# Mutating a helical minibinder against an archaeal enzyme

The starting design is a 92-residue minibinder that lays its second and third helices against a largely helical surface of an archaeal inosine-5'-monophosphate dehydrogenase, possibly represented here by a single domain. All structures and outcomes below are computed predictions, not laboratory measurements.

Target sequence: MNVEDFMTKDVIVIGADESLEEAARKLRKYRISGAPVVEDGNVIGVISEADLLKALEEKSISLNTLLPSPLDLIELPVRVKLNIDKITKEIKLLDKLKIKDIMTKSAITISPEEDISKAARLMRERGINRLPVVKDSKIVGIITRADLLKAF

Starting binder: MSKEEKKRIKELYEFIEEVEELAERLARLDDEKLDYLIKFLRLLGFLVYFYARRGLKIDFEAARQTLRDVQIYLEMREEELAEEEGGDEDEN

Folding the sequences together gives this model.
Amino acid sequence: MNVEDFMTKDVIVIGADESLEEAARKLRKYRISGAPVVEDGNVIGVISEADLLKALEEKSISLNTLLPSPLDLIELPVRVKLNIDKITKEIKLLDKLKIKDIMTKSAITISPEEDISKAARLMRERGINRLPVVKDSKIVGIITRADLLKAF
Amino acid sequence: MSKEEKKRIKELYEFIEEVEELAERLARLDDEKLDYLIKFLRLLGFLVYFYARRGLKIDFEAARQTLRDVQIYLEMREEELAEEEGGDEDEN
Repeated sequence: MNVEDFMTKDVIVIGADESLEEAARKLRKYRISGAPVVEDGNVIGVISEADLLKALEEKSISLNTLLPSPLDLIELPVRVKLNIDKITKEIKLLDKLKIKDIMTKSAITISPEEDISKAARLMRERGINRLPVVKDSKIVGIITRADLLKAF
Repeated sequence: MSKEEKKRIKELYEFIEEVEELAERLARLDDEKLDYLIKFLRLLGFLVYFYARRGLKIDFEAARQTLRDVQIYLEMREEELAEEEGGDEDEN
């Protein structure tokens, strides 16, 4: 029984030239903790919530540094403008990061022609429940633990 | 999960929805000057969610004040855009 017979072809991917913010939005929108990264249809790596956080930490950016400190001694209109200027400046710096520069460059994948028993073994051994299905470096599907239940 | 944990998680998601809704309000103005602020709000939603899942400390007072400052800024920008459109009517 081949992986291609049980896989789902609707795969959420992240583009290599997407920004950190765009990747975070996709992961939240689709409620996934990571996704394959593609460039011209080719899988070149994977990106996860942990990768995004690590990239922020390497830039010394955290939730605490993005949030302006209270400026109780400054008038409200001035405080608002100063806070927005700080926020804007920090986000401009982050927007220069590309997903291809922060992603994990190797991915655990499987070929569509492989037996589903190998998919089950990889999921068990690596503690994962989803595998990108790749042919000639191109994403062609995703196979999940739930998909394997149909075969067994 | 305890009843208190369920209530905290609900309040967390409600805050994240407020952030994302504000980002959408800014996006509807179709104003390039707001592009980075929209990106900030979307990143803020992600960071709050991710910190909460990892048990990291979140300064919700600072987060809510920042959201309020963005709301005030949005109101100021909406007034500026309305004044620009009103000026055009006088020429017709």

Binder helix 2 supplies most of the interface, setting aromatic and aliphatic side chains against target residues such as Leu52, Leu63, Leu66 and Ile91. Helix 3 covers the target's Leu67 and Val80, while helix 1 adds a salt bridge to its Arg28. Every mutation is in the binder, and each variant is built on the current lead, the best design so far.

## Phe46Arg

Phe46, on helix 2, rests against target Ala24, Arg28, Glu49 and Leu52. What happens with arginine here?

Prediction: The variant ranks far lower, and no reliable binding pose emerges. A charged side chain probably suits this partly nonpolar site poorly, especially beside target Arg28.

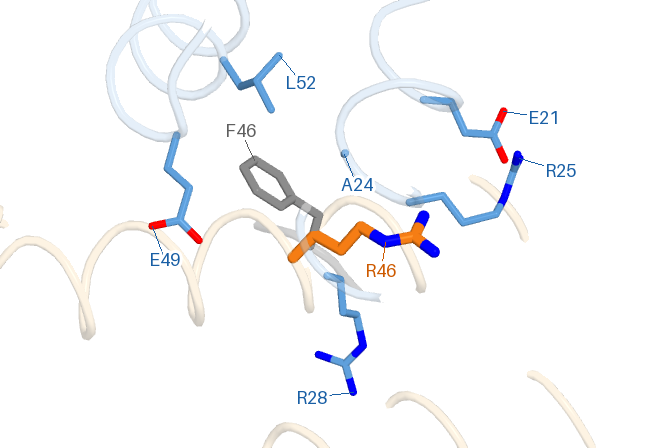
Phe46Arg near target Ala24, Arg28, Glu49 and Leu52, with the old side chain gray, the new one orange and target residues blue. In every panel, a dashed line is a polar contact in that particular model; the description keeps to bonds found in a majority of the models.

## Glu20Tyr, Leu37Tyr and Val70Trp

Glu20 pairs with target Arg28, while Leu37 leans on target Ile84 and Val70 only grazes it. How do three aromatic replacements fare?

Prediction: The effect is strongly negative, leaving the binder's placement uncertain. The missing charge or the added bulk could be responsible.

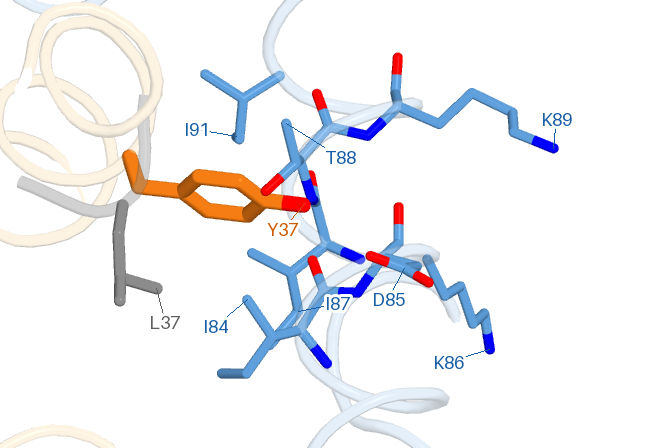
Leu37Tyr, overlaid on the earlier design's pose, near target Ile84, Ile87 and Thr88.

## Ile16Trp

Ile16, on helix 1, just brushes target Arg28. What does tryptophan do in its place?

Prediction: It is expected to hurt. Trp16 does lie against Arg28, and binder Tyr13 gains a hydrogen bond to target Arg31, but Lys39, Phe46 and Thr66 of the binder each lose a contact. Accommodating so large a ring may disturb the other helices.

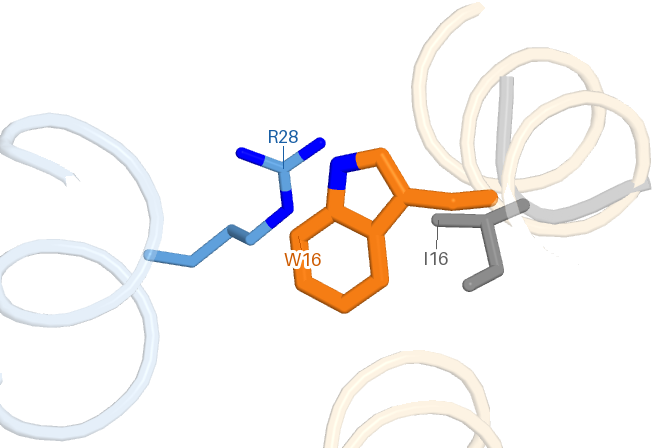
Ile16Trp beside target Arg28.

## Asp69Asn

Asp69, on helix 3, forms a salt bridge with target Arg79, touches its Val80 and hydrogen-bonds to its Asn83. Does switching to neutral asparagine matter?

Prediction: The ranking is essentially unchanged, so the starting design remains the current lead. Asn69 keeps the Val80 and Asn83 contacts. The lost salt bridge seems dispensable, or is offset by a new one between binder Arg68 and target Glu75.

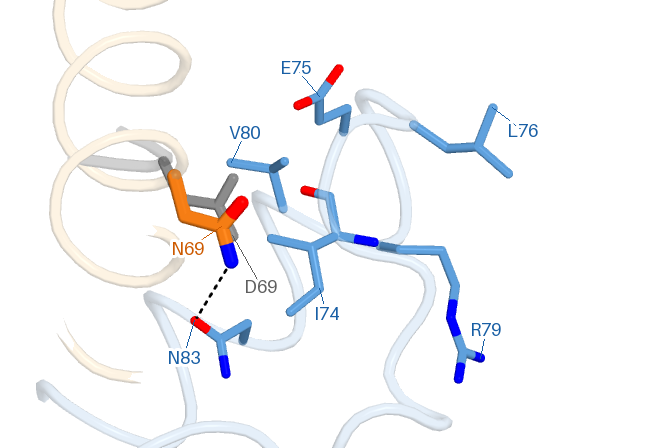
Asp69Asn among target Arg79, Val80 and Asn83.

## Tyr73Glu

Tyr73, further along helix 3, covers target Val80 and Ile84. How does glutamate compare?

Prediction: This variant ranks lower. Glu73 only skims target Pro77, and the likely cost is the loss of a ring over two nonpolar side chains.

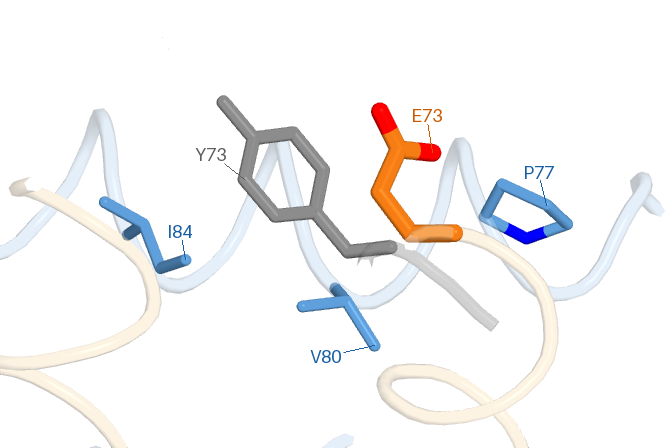
Tyr73Glu with target Pro77, Val80 and Ile84.

## Glu20Asp, Tyr36Met and Leu43Ser

Glu20 pairs with target Arg28. On helix 2, Tyr36 spans target Thr88, Ile91, Lys92 and Asp95, and Leu43 meets target Leu66. What follows when all three shrink?

Prediction: The combination is expected to hurt badly. Asp20 keeps the salt bridge, but Met36 retains only Ile91, Ser43 hardly reaches the target, and the pose shifts. Thinner packing along helix 2 is a plausible cause.

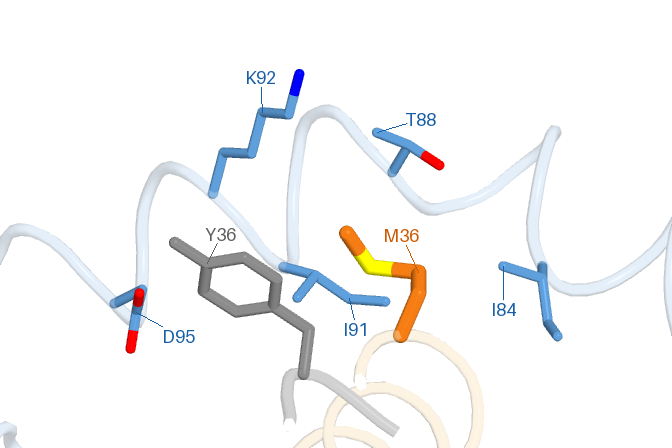
Tyr36Met facing target Thr88, Ile91, Lys92 and Asp95.

## Tyr51Ser

Tyr51, on helix 2, sits against target Leu63 and hydrogen-bonds to its backbone. What changes with serine, which also has a hydroxyl?

Prediction: The effect is negative. Ser51 loses both interactions and merely grazes target Leu53, presumably being too short to stand in for the ring.

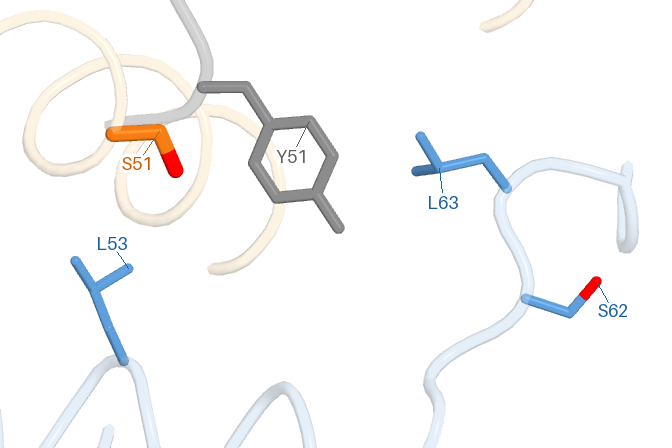
Tyr51Ser near target Leu53, Ser62 and Leu63.

## Thr66Leu

Thr66, on helix 3, touches Leu67 and Pro68 in a target loop. How does the more hydrophobic leucine do?

Prediction: Leucine ranks lower. It keeps Pro68 but loses Leu67, which suggests that shape matters more than hydrophobicity against this loop.

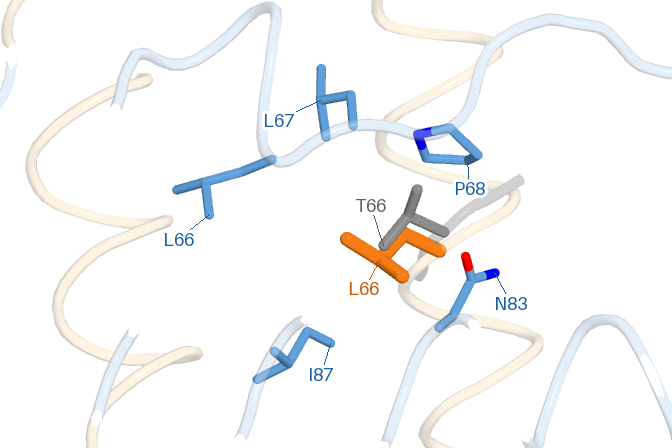
Thr66Leu beside target Leu67 and Pro68.

## Asp69Gln

Asp69 contacts target Arg79, Val80 and Asn83. What happens with glutamine, which is neutral and one carbon longer?

Prediction: The variant ranks higher and becomes the current lead. Gln69 gives up the Arg79 salt bridge, keeps the other two contacts, rests against target Leu73 and hydrogen-bonds to the target backbone at Leu73 and Ile74. Binder Arg68 also pairs with target Glu75. Since asparagine offers the same amide without a gain, reach is the likely difference.

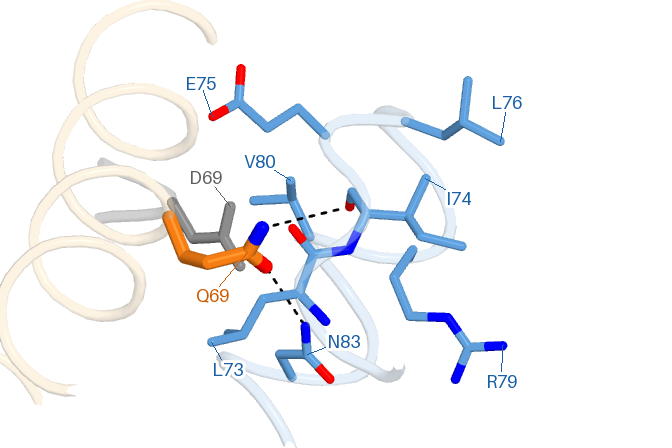
Asp69Gln with target Leu73, Ile74, Val80 and Asn83.

## Thr66Val, Arg68Glu and Gln69Ala

Thr66 touches target Leu67 and Pro68, Arg68 pairs with target Glu75, and Gln69 hydrogen-bonds to target Leu73, Ile74 and Asn83. How does helix 3 respond to changing all three?

Prediction: Together they are expected to hurt. Val66 keeps only Pro68, Glu68 has no stable partner, and Ala69 trades the hydrogen bonds for a contact with target Leu76. Lost polar interactions and repulsion from Glu75 may both contribute.

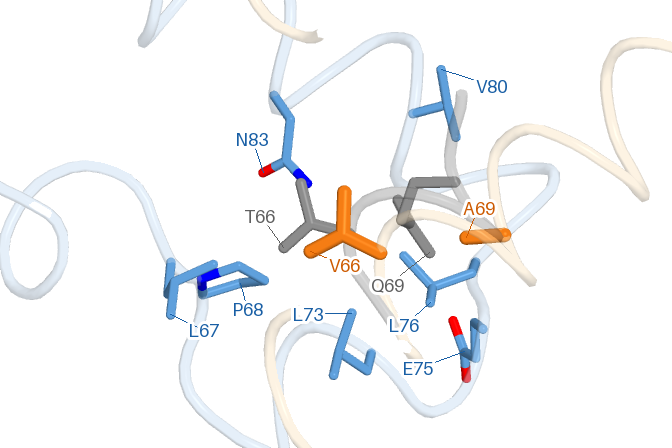
Gln69Ala and Thr66Val near target Leu67, Pro68, Leu76 and Asn83.

## Ile72Lys

Ile72, on helix 3, lies against target Glu75 and Val80. What does a positive charge do here?

Prediction: Lysine ranks below the current lead. It touches Val80 but forms no salt bridge with Glu75, and binder Leu44 and Thr66 lose target Leu67. Compact nonpolar packing seems preferable to an unpaired charge.

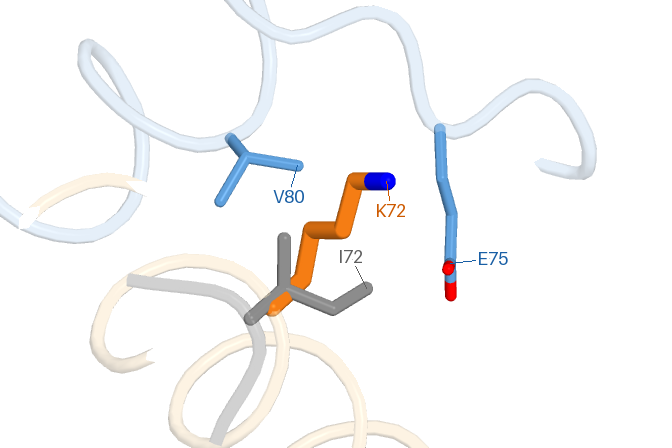
Ile72Lys beside target Glu75 and Val80.

## Ile16Phe, Glu20Asp and Leu43Ile

Ile16 brushes target Arg28, Glu20 pairs with it, and Leu43 meets target Leu66. What is the combined effect of these mutations?

Prediction: It is positive, and all three join Gln69 in the current lead. Phe16 settles against Arg28, Asp20 preserves the salt bridge, and Ile43 contacts target Glu21, Leu56 and Leu94. Binder Tyr36 gains a hydrogen bond to target Asp95, while binder Tyr51 loses its own to target Leu63. Broader packing may explain the gain, though no single mutation can be credited.

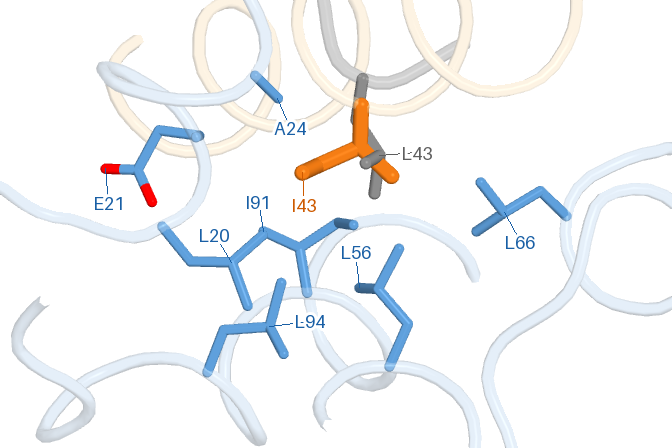
Leu43Ile among target Glu21, Leu56, Leu66 and Leu94.

## Lys39Glu, Arg42Glu and Ala63Leu

Lys39 forms salt bridges with target Glu21 and Asp95. Arg42 touches Glu21 too, but sits near the positive target Arg25, and Ala63 meets target Leu67. How do two charge reversals and a larger side chain fare?

Prediction: The variant ranks far lower and has no dependable pose. The glutamates may be repelled by the target's acidic residues, and Leu63 on the binder could crowd the target loop.

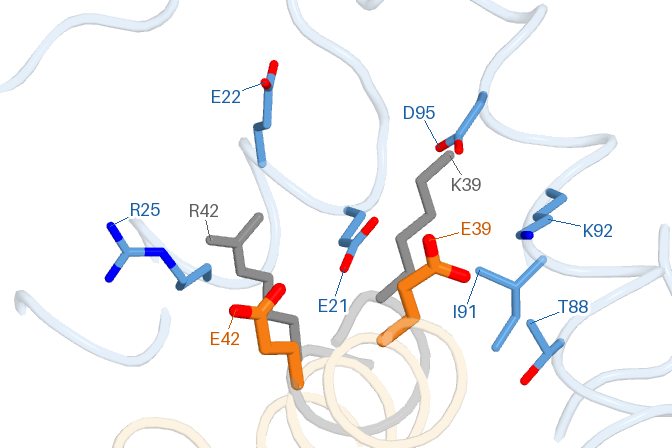
Arg42Glu and Lys39Glu near target Glu21, Glu22, Arg25 and Asp95.

## Leu37Met, Arg54Lys and Gln69Met

Leu37 leans on target Ile84, and Arg54 scarcely reaches target Glu49. In the current lead, Gln69 retains just its hydrogen bond to target Asn83. What do two methionines and a lysine change?

Prediction: They are expected to help, and all three carry forward. Met37 reaches target Ile84 and Ile87, Met69 lies across target Val80 and Asn83, and Lys54 makes no lasting contact. Flexible nonpolar side chains may fit this surface well, although the individual contributions are unresolved.

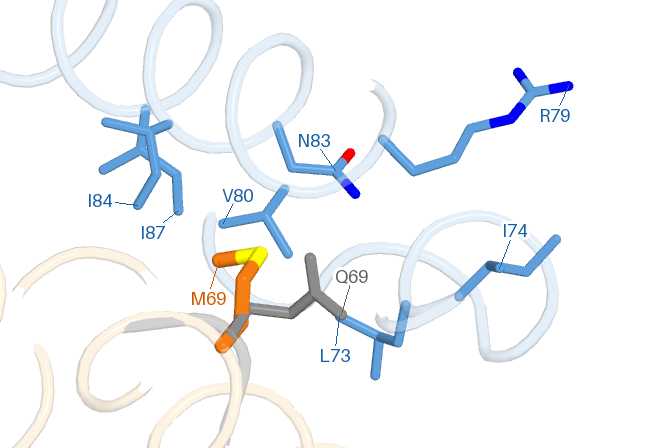
Gln69Met with target Val80, Asn83 and Ile84.

## Ile43Ser, Phe46Glu and Met76Phe

Ile43 contacts target Glu21, Leu56, Leu66 and Leu94. Phe46 now touches target Ala24, Leu27, Glu49, Leu52 and Leu53, while Met76 meets target Pro77. What happens with two polar replacements and a new ring?

Prediction: The effect is strongly negative, with no trustworthy pose. Stripping hydrophobic side chains from the middle of helix 2 is the likeliest cause, but Phe76 cannot be judged separately.

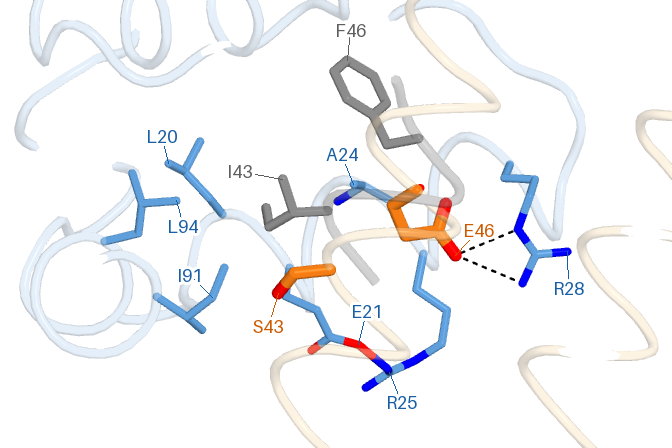
Phe46Glu and Ile43Ser near target Glu21, Ala24, Arg28 and Leu94.

## Tyr51Ala

Tyr51 still rests on target Leu63, now without the hydrogen bond. How does alanine compare?

Prediction: It ranks far lower. Ala51 has no stable target contact, and binder Arg42, Ile43 and Phe46 each lose an interaction. Together with the serine result, this suggests that the ring itself helps seat helix 2.

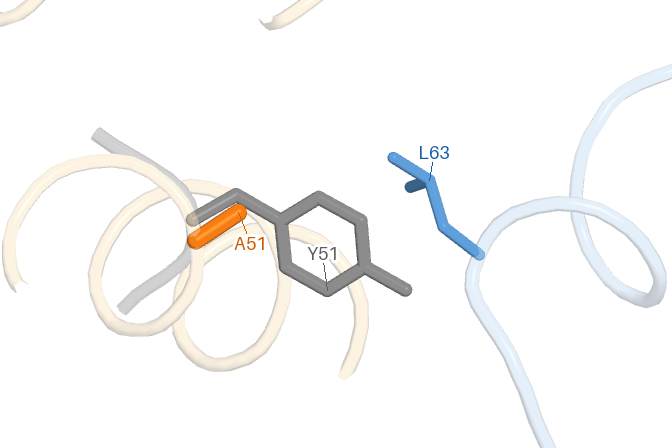
Tyr51Ala beside target Leu63.

## The final design

The best design is the Leu37Met, Arg54Lys and Gln69Met variant. It ranks far higher than the start and has a confidently predicted interface. Relative to the starting sequence, it carries Ile16Phe, Glu20Asp, Leu37Met, Leu43Ile, Arg54Lys and Asp69Met.

Final binder: MSKEEKKRIKELYEFFEEVDELAERLARLDDEKLDYMIKFLRILGFLVYFYARKGLKIDFEAARQTLRMVQIYLEMREEELAEEEGGDEDEN

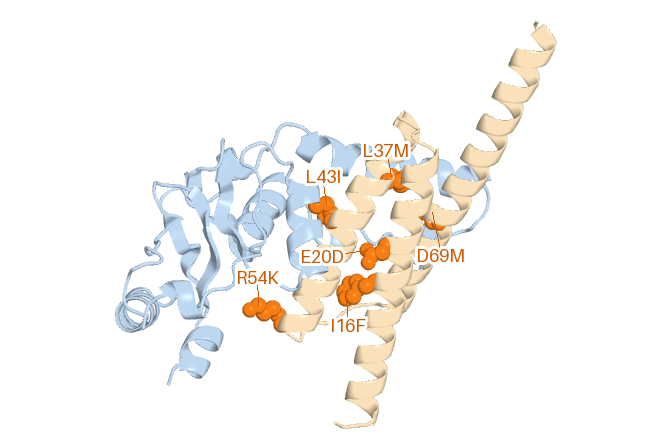
The final complex, with the target pale blue, the binder pale orange and side chains that differ from the start as orange spheres.

## What this target wants from a binder

The predictions favor a broad hydrophobic face on binder helix 2. Phe46 and Tyr51 have the clearest support, since single mutations at either can be very costly. Tyr36, Met37, Phe40, Ile43, Leu47 and Phe50 complete that face against the target's leucines and isoleucines.

On binder helix 3, they favor compact Thr66, nonpolar Ile72, aromatic Tyr73 and a long, uncharged side chain at position 69. Glutamine there is expected to help on its own, while methionine is supported only in combination.

Around this core, the modelled interface pairs charges: binder Asp20 with target Arg28 and Lys29, binder Lys39 and Arg42 with the target's Glu21, Glu22 and Asp95, binder Arg53 with target Glu49, and binder Arg68 with target Glu75.

The predictions argue against small or charged replacements for the packing residues, and against combinations that reverse those charges. Extra bulk also needs care: phenylalanine at binder position 16 belongs to a favorable combination, yet tryptophan ranks lower despite reaching the same target arginine.